The target is the gamma-glutamylcyclotransferase family protein from Saccharophagus degradans, possibly a single domain of it, and the binder is a 74-residue minibinder.

Target sequence: MLSHNNKDALMTTSQDKRKHYYFTWGTLKQGFPNHDANKEVLGDLIGKFTTVKPLSLIVPLASFCPNKGCRFVHRIGALTEKTLSQSAKLKGEVYLISEAGLAQLDKLENYDPKSTTNSYVRKTIDLANDATGEVINAYIYFINDAEKYEALLQVKQAEIVPEYTLDMARGKYKPCCEANSNHQGPHDELPFPTLPDKNYAI

Starting binder sequence: MLKREIKIVIVEKPNGFYMVVLVNDDLVYIAKVDPDGKIYESYDEELLKKYFGDEVEEFLKSIKEVVKEYLKRR

Predicted complex (target, then binder):
Amino acid sequence: MLSHNNKDALMTTSQDKRKHYYFTWGTLKQGFPNHDANKEVLGDLIGKFTTVKPLSLIVPLASFCPNKGCRFVHRIGALTEKTLSQSAKLKGEVYLISEAGLAQLDKLENYDPKSTTNSYVRKTIDLANDATGEVINAYIYFINDAEKYEALLQVKQAEIVPEYTLDMARGKYKPCCEANSNHQGPHDELPFPTLPDKNYAI
Amino acid sequence: MLKREIKIVIVEKPNGFYMVVLVNDDLVYIAKVDPDGKIYESYDEELLKKYFGDEVEEFLKSIKEVVKEYLKRR
């Protein structure tokens, strides 16, 4: 049951040669904790881009695992389309991702276009190339429910940032999911909106 | 020597509320509480141990009592 065999099966599908622009602002960026493990999923790096419209990337000062007793290793960013007073144009990277890679990201983000209970939703957005100004349209993931993060903003326990930094990615805790079998997984039915697994593709 | 300034903040929502607990401005606890009183909590056990030592369980129980009292007033 190795991913290698699954990738080979997916690559033999005649319709899987299509490519898409995919924008990542978080831990999948070059030099960030989840980049190397997902290099094949991401495909070729196109460059650094910034969103044309301001967005709200909410980053709590601390992020807790939904299973009690631990904190995530990194501060979890939550990107919402909601216009807030401190919204800013968001910096990130664009990759040329395959259909198979996109399906892997949807799985990691627990996104199914036929579901109303997704943790994240995939949409498209306009981005400007930081070097050339060229505008492209790319896939991006938004958190489905930002209510907890808005509450944290209200109590000054989160901030809206124009860039997810490496310092945010290297928080104080190792995640409980990594330290022990985290039975709950990314789509678990915890009543409190769960943060994605530390390996999620934001 | 170690001061513990405890702040409990409630953020109202249409379907319940969030309860946020800070100790010395550190976020140690957050919960969503439904209108029927069900609590969905997350907390930083290492920070709670730092501030409360052997009394972490007593602290968590006291937070649940605050929730119960607040629900009575809604």

The structures here are computed models, and whether each change helped or hurt binding is likewise a computed prediction that no experiment has checked.

## Lys32Glu

The first parent was the starting design. Its Lys32, on the third strand of the binder, formed a salt bridge with the target's Glu147, a helical residue. The replacement put a negative charge where a positive one had been.

This was predicted to be deleterious, and the parent stayed as it was. Glu32 had no steady contact with the target. The binder's Lys13 turned from packing against Glu147 to forming a salt bridge with it, while the binder's Tyr18 lost its hydrogen bond to that same residue. The likely reason is charge: an acid at position 32 cannot pair with an acidic target residue, and Lys13 did not make up for the loss.

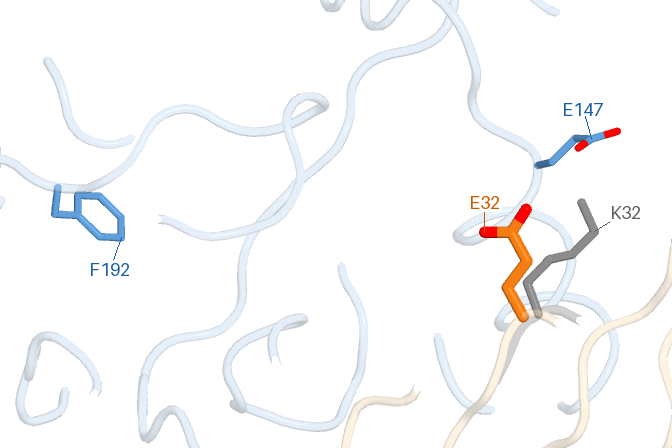
Close-up of Lys32Glu, with the old side chain in gray, the new one in orange and the target's Glu147 and Phe192 in blue. Here and below, any dashes link polar atoms that lie close in one sampled model; the text follows the consensus of the predictions, so the two can differ.

## Glu41Phe

Glu41 sits on the binder's fourth strand and, in the parent, only grazed the target's Pro66. The replacement exchanged a charged side chain for a large aromatic one.

Predicted affinity hardly moved, so the replacement was not carried forward. That is notable, because the modelled contacts changed a good deal. The binder shifted, Phe41 packed against the target's Glu189 and Leu190, and its backbone hydrogen-bonded with the backbones of Leu190 and Phe192. The neighboring Ile39 and Tyr40 also picked up contacts there. The contacts alone do not explain the flat result; perhaps the shift cost about as much as the new contacts gave.

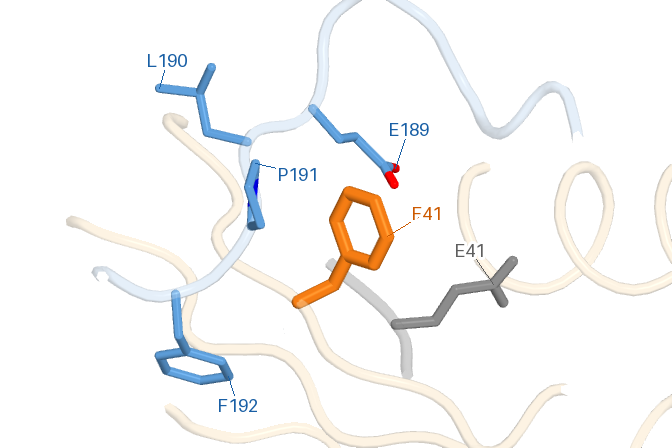
Close-up of Glu41Phe with the target's Glu189, Leu190, Pro191 and Phe192.

## Ile30Met

Ile30, on the third strand, packed against the target's Phe64, Lys148 and Leu152. The replacement kept the side chain nonpolar but made it longer and unbranched.

This design ranked better than the parent, and Ile30Met was carried forward. Met30 still packed against Lys148 and Leu152, but no longer against Phe64. A shorter set of contacts does not account for a predicted gain. One cautious inference is that the more flexible methionine fits the helical surface better.

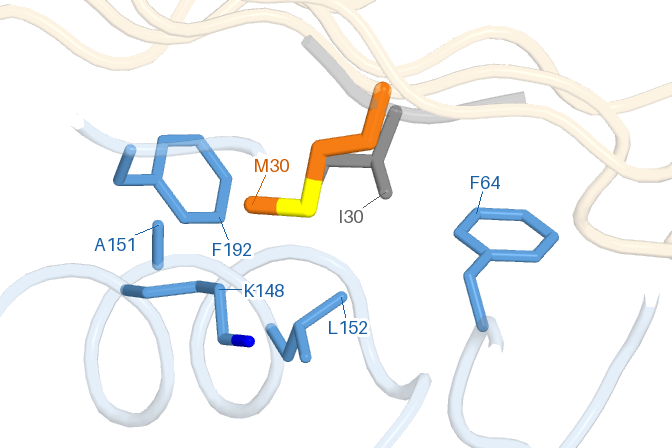
Close-up of Ile30Met with the target's Phe64, Lys148, Ala151, Leu152 and Phe192.

## Tyr18Phe/Lys32Glu/Tyr43Trp

The parent now carried Met30. Its Tyr18, on the second strand, packed against the target's Glu147, Lys148 and Ala151, and its side chain hydrogen-bonded to Glu147 and to the backbone of Lys148. Lys32 held its salt bridge with Glu147. Tyr43, in a loop, lightly touched Phe64, Gly69 and Cys70 of the target. The three replacements removed a hydroxyl, reversed a charge and enlarged an aromatic ring.

Predicted affinity fell sharply, and the parent was kept. Phe18 packed against Lys148, Ala151 and Leu152 but had no hydroxyl with which to hydrogen-bond, and Glu32 only brushed Lys148. Trp43 did gain contacts, packing against Asn67, Lys68 and Gly69, with a backbone hydrogen bond to the backbone of Cys70. The binder also shifted, and Met30 exchanged Leu152 for Phe64. Lost polar and charged pairing at Glu147 is a plausible cause, but the three effects cannot be separated here.

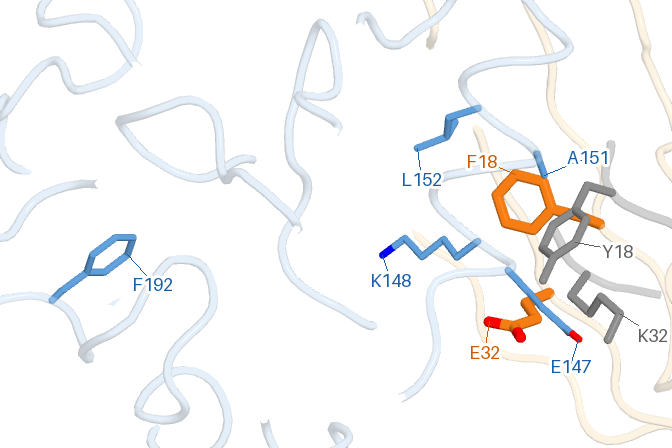
Close-up of Tyr18Phe and Lys32Glu with the target's Glu147, Lys148, Ala151, Leu152 and Phe192.

## Met1Leu/Glu5Lys/Lys32Glu

Met1 and Glu5, both in the binder's leading loop, had no steady contact with the target. Lys32 again paired with the target's Glu147.

The combination ranked worse, and none of it was kept. Leu1 and Lys5 still had no steady contact, and neither did Glu32. Lys13 formed a salt bridge with Glu147, as it had when Lys32Glu was tried alone. The binder shifted, and on its far side Asp44 lost its salt bridge with the target's Arg71 while Glu45 stopped packing against Gly69. The reversed charge opposite Glu147 is the likeliest contributor, since that replacement was also predicted to be deleterious by itself.

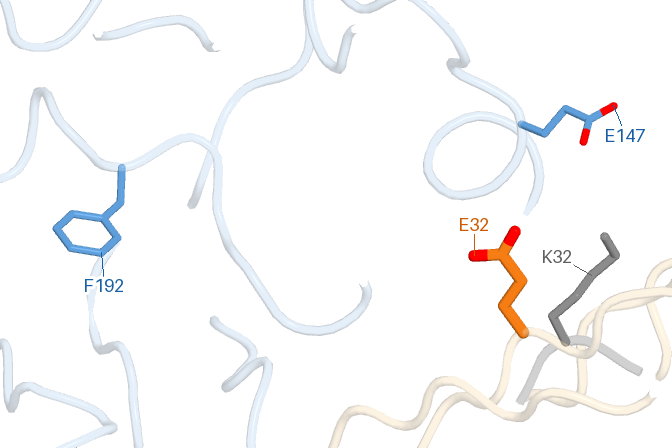
Close-up of Lys32Glu with the target's Glu147 and Phe192.

## Val20Ser

Val20, on the second strand, packed against the target's Val155. The replacement was a similarly small side chain, but a polar one.

The predicted loss was large, and the parent stood. Ser20 still packed against Val155, but the binder shifted and its Val11 no longer packed against the target's Ala151. The likely reason is polarity: a hydroxyl is a poor match for the nonpolar side chain of Val155.

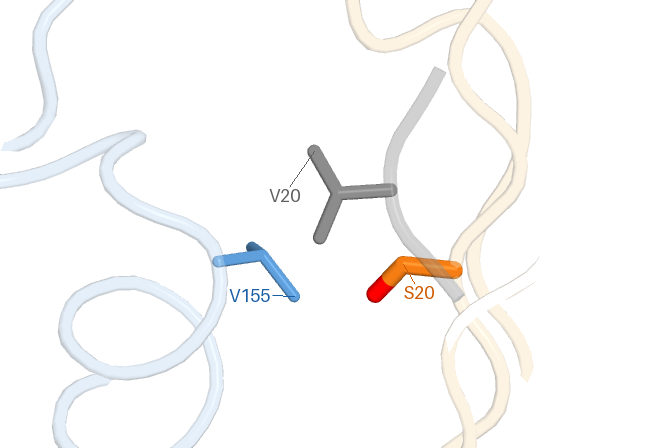
Close-up of Val20Ser with the target's Val155.

## Leu22Gly/Tyr43Trp/Leu47Val

Leu22, on the second strand, packed against the target's Gln157. Tyr43 lightly touched Phe64, Gly69 and Cys70, and Leu47, on the binder's first helix, grazed Arg71. The design removed one side chain entirely, enlarged another and trimmed the third.

It ranked far worse than the parent and was dropped. The model gave no dependable placement of this binder on the target, so there are no new contacts to interpret. Losing the leucine side chain at position 22 may have contributed, since glycine offers nothing to pack with, but the design does not isolate it.

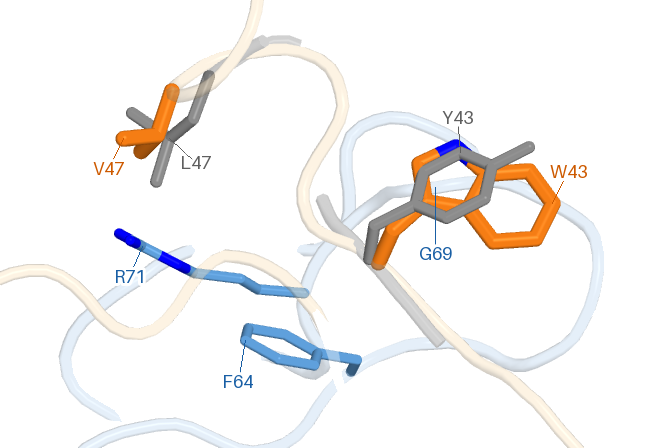
Close-up of Tyr43Trp and Leu47Val with the target's Phe64, Gly69 and Arg71.

## Tyr29Glu

Tyr29, on the third strand, made only slight contact with the target's Phe64. The replacement traded an aromatic side chain for a charged one.

A predicted loss followed, plain but not drastic, and the parent was retained. Glu29 touched Phe64 as lightly as the tyrosine had. The binder shifted, and Tyr43 began packing against Gly69, which evidently did not compensate. A negative charge is probably a poorer neighbor for an aromatic ring than tyrosine is.

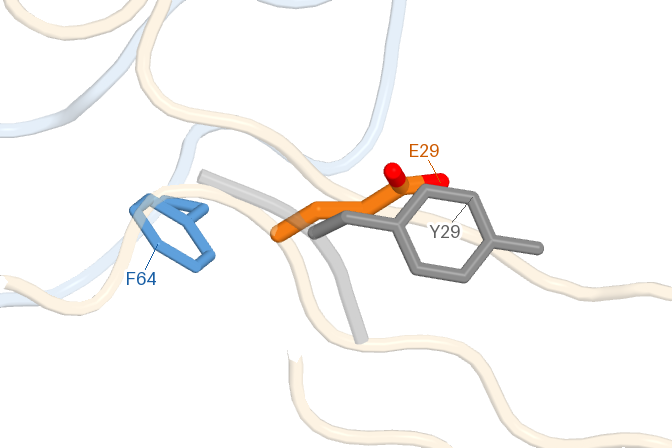
Close-up of Tyr29Glu with the target's Phe64.

## Met19Leu/Lys32Glu/Asp44Asn

Met19, on the second strand, had no steady contact with the target. Lys32 paired with Glu147. Asp44, in a loop, packed against the target's Phe64 and Arg71 and formed a salt bridge with Arg71. Asp44Asn kept the size of that side chain but removed its charge.

The design was predicted to be deleterious, and the parent did not change. Leu19 and Glu32 had no steady contact, while Asn44 packed against Phe72 instead. Lys13 again formed a salt bridge with Glu147, and Glu45 lost its packing against Gly69. The design gave up charge pairing at both Glu147 and Arg71, which probably hurt, though the share owed to each replacement is unknown.

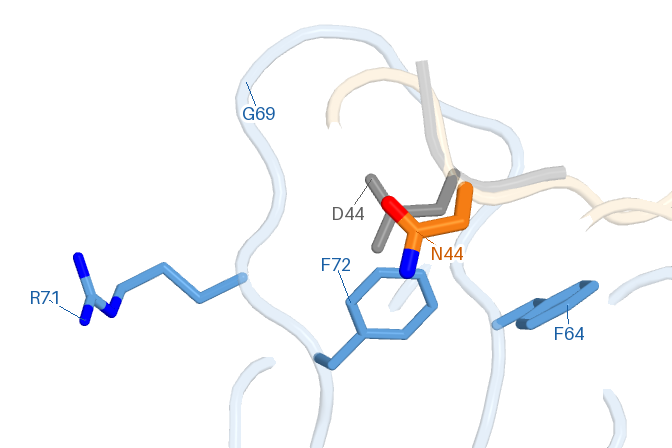
Close-up of Asp44Asn with the target's Phe64, Gly69, Arg71 and Phe72.

## Val20Ile/Asp26Glu/Val67Ala

Val20 packed against the target's Val155. Asp26, on the third strand, and Val67, on the second helix, had no steady contact. The replacements lengthened a nonpolar side chain, lengthened an acidic one and shortened a nonpolar one.

Predicted affinity rose, and all three replacements were carried forward together. Ile20 packed against both Ala151 and Val155, Glu26 came close enough to graze Gln157, and Ala67 stayed clear of the target. Tyr43 also gained packing against Gly69 and a backbone hydrogen bond to the backbone of Cys70. The larger nonpolar side chain at position 20 offers a sensible explanation, but the other two replacements were never tested apart from it.

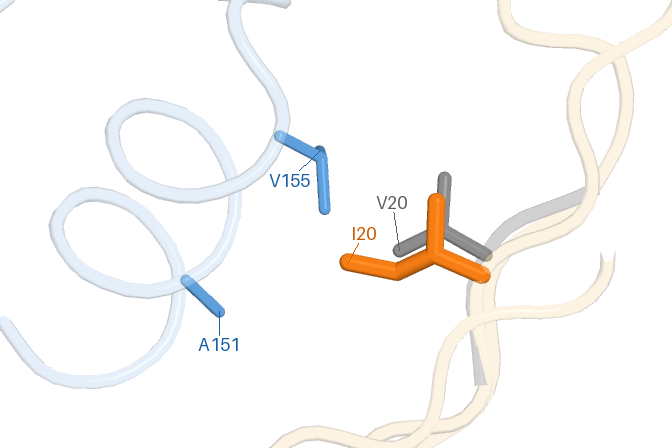
Close-up of Val20Ile with the target's Ala151 and Val155.

## Pro14Lys

The parent now carried Met30, Ile20, Glu26 and Ala67. Pro14, in a loop, lightly touched the target's Glu147. The replacement brought a positive charge near that acid.

It was predicted to be neutral, and the parent was kept. Lys14 made no steady contact, so the added charge apparently found no partner to hold.

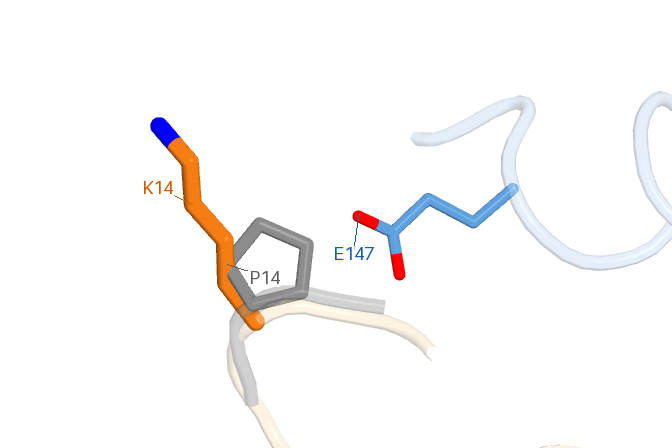
Close-up of Pro14Lys with the target's Glu147.

## Pro14Lys/Glu57Asp/Leu71Lys

Pro14 grazed Glu147 as before. Glu57 and Leu71, both on the binder's second helix, had no steady contact with the target.

This design ranked level with the parent, which therefore stayed in place. None of the three new side chains made steady contact. That fits a neutral prediction, as the replacements lay at or beyond the edge of the interface.

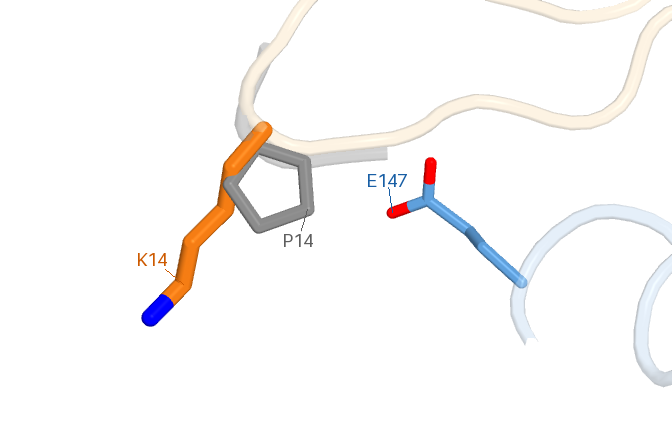
Close-up of Pro14Lys with the target's Glu147.

## Ile10Val/Lys32Glu/Leu71Lys

Ile10, on the first strand, and Leu71 had no steady contact with the target. In this parent, neither did Lys32, whose earlier salt bridge with Glu147 was no longer present in the model.

Even so, the design ranked worse, and nothing from it was kept. The three new side chains also lacked steady contact. The binder shifted, Lys13 formed a salt bridge with Glu147, and contacts were lost elsewhere: Ser42 with Phe64, and the backbone hydrogen bonds from Tyr43 to Cys70 and from Glu45 to Gly69. A negative charge at position 32 near an acidic part of the target may again be to blame, although Ile10Val cannot be excluded.

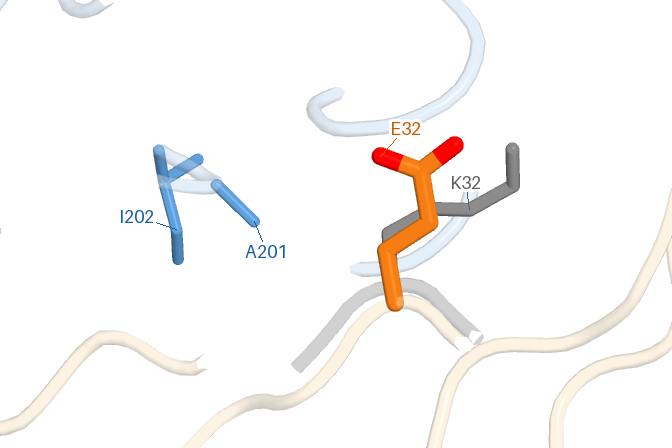
Close-up of Lys32Glu with the target's Ala201 and Ile202.

## Leu27Ile/Ala31Leu/Tyr40Leu

Leu27, on the third strand, packed against the target's Phe64 and Gln157, and its backbone hydrogen-bonded to Gln157. Ala31, on the same strand, and Tyr40, on the fourth, had no steady contact.

The predicted loss was large, and the parent remained. Ile27 packed against Gln157 and Phe192 but no longer against Phe64, and the backbone hydrogen bond was gone. Leu31 and Leu40 still made no steady contact. The binder shifted: Tyr18 and Lys32 regained their polar contacts with Glu147, yet Tyr43 lost its hold on Gly69 and Cys70, and Asp44 its packing against Phe64. The loosened contacts around Phe64 probably outweighed those gains, but no single replacement can be blamed.

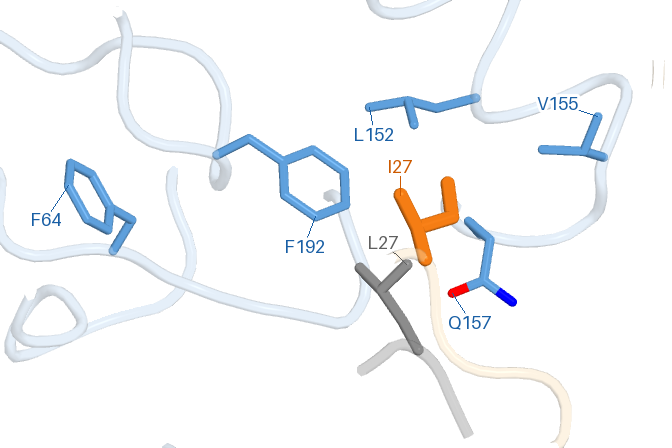
Close-up of Leu27Ile with the target's Phe64, Leu152, Val155, Gln157 and Phe192.

## Lys61Arg

Lys61, on the second helix, had no steady contact with the target. The replacement kept its positive charge.

It was predicted to make no real difference, and the parent was unchanged. Arg61 did not reach the target either, and a like-for-like charge away from the interface would be expected to matter little.

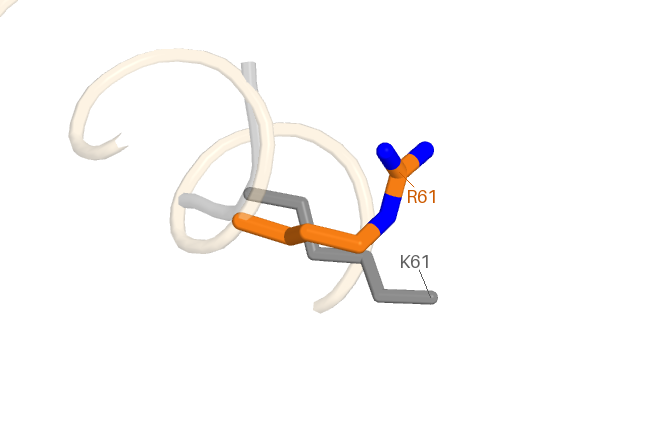
Close-up of Lys61Arg, with no target residue close enough to be drawn.

## Leu22Ala/Met30Ile/Ser42Asn

Leu22 packed against the target's Gln157, Met30 against Lys148 and Leu152, and Ser42, on the fourth strand, against Phe64. The design shortened the first side chain, returned position 30 to isoleucine and enlarged the polar side chain at 42.

It ranked far worse, and the parent was retained. Once more the model did not settle on a trustworthy placement, so the new contacts cannot be read. Alanine's smaller nonpolar surface at position 22 is one plausible cause among three.

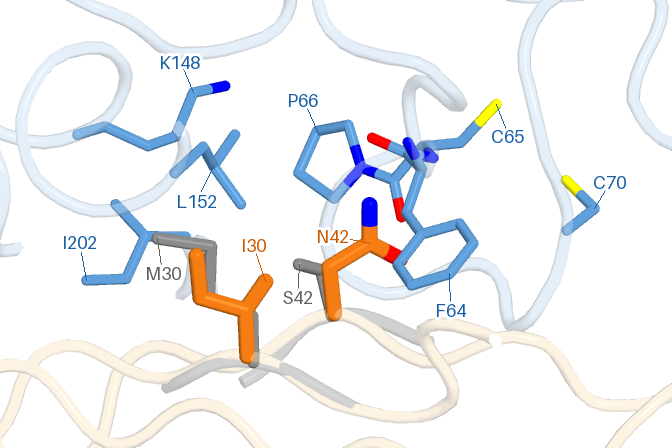
Close-up of Ser42Asn and Met30Ile, laid onto the earlier design's pose, with the target's Phe64, Cys65, Pro66, Cys70, Lys148, Leu152 and Ile202.

## The best design and what this target wants

The best design overall was the starting binder with Ile30Met, Val20Ile, Asp26Glu and Val67Ala, and it was predicted to bind better than the start.

Final binder sequence: MLKREIKIVIVEKPNGFYMIVLVNDELVYMAKVDPDGKIYESYDEELLKKYFGDEVEEFLKSIKEVAKEYLKRR

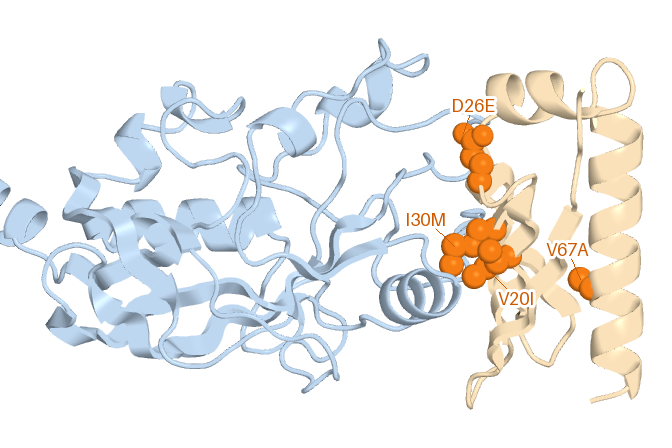
The whole final complex, with the target in pale blue, the binder in pale orange and the side chains that differ from the start as orange spheres.

The predictions favor a nonpolar strand face against the target's helical residues. Position 20 gave the clearest lesson: serine was strongly disfavored by itself, while isoleucine appeared in a design that gained, packing against Ala151 and Val155. Position 30 favored methionine over isoleucine when tested alone, for reasons the contacts do not show. Position 22 is best left as leucine, which packs against Gln157; both designs that cut it down fared far worse, though each carried other replacements.

Around Glu147, the predictions favor positive charge and hydrogen-bonding groups. Glutamate at position 32 ranked worse alone and in every combination, so an acid should be avoided there. Keeping Lys13 and Tyr18 is also sensible: Lys13 contacts Glu147 and Glu150 in the final model, and Tyr18 hydrogen-bonds to the backbone of Lys148. Tyr18Phe was tried only in company.

At the loop end, Leu27 packs against Phe64 and Gln157, Asp44 pairs with Arg71, and Tyr43 and Glu45 hold Gly69 and Cys70. Designs that changed Leu27, Tyr43 or Asp44 all ranked worse, but always with other replacements, so keeping these residues is prudent rather than proven. Tyr29 is better not made acidic. Positions 14 and 61 tolerated the changes tried, and they offer little leverage.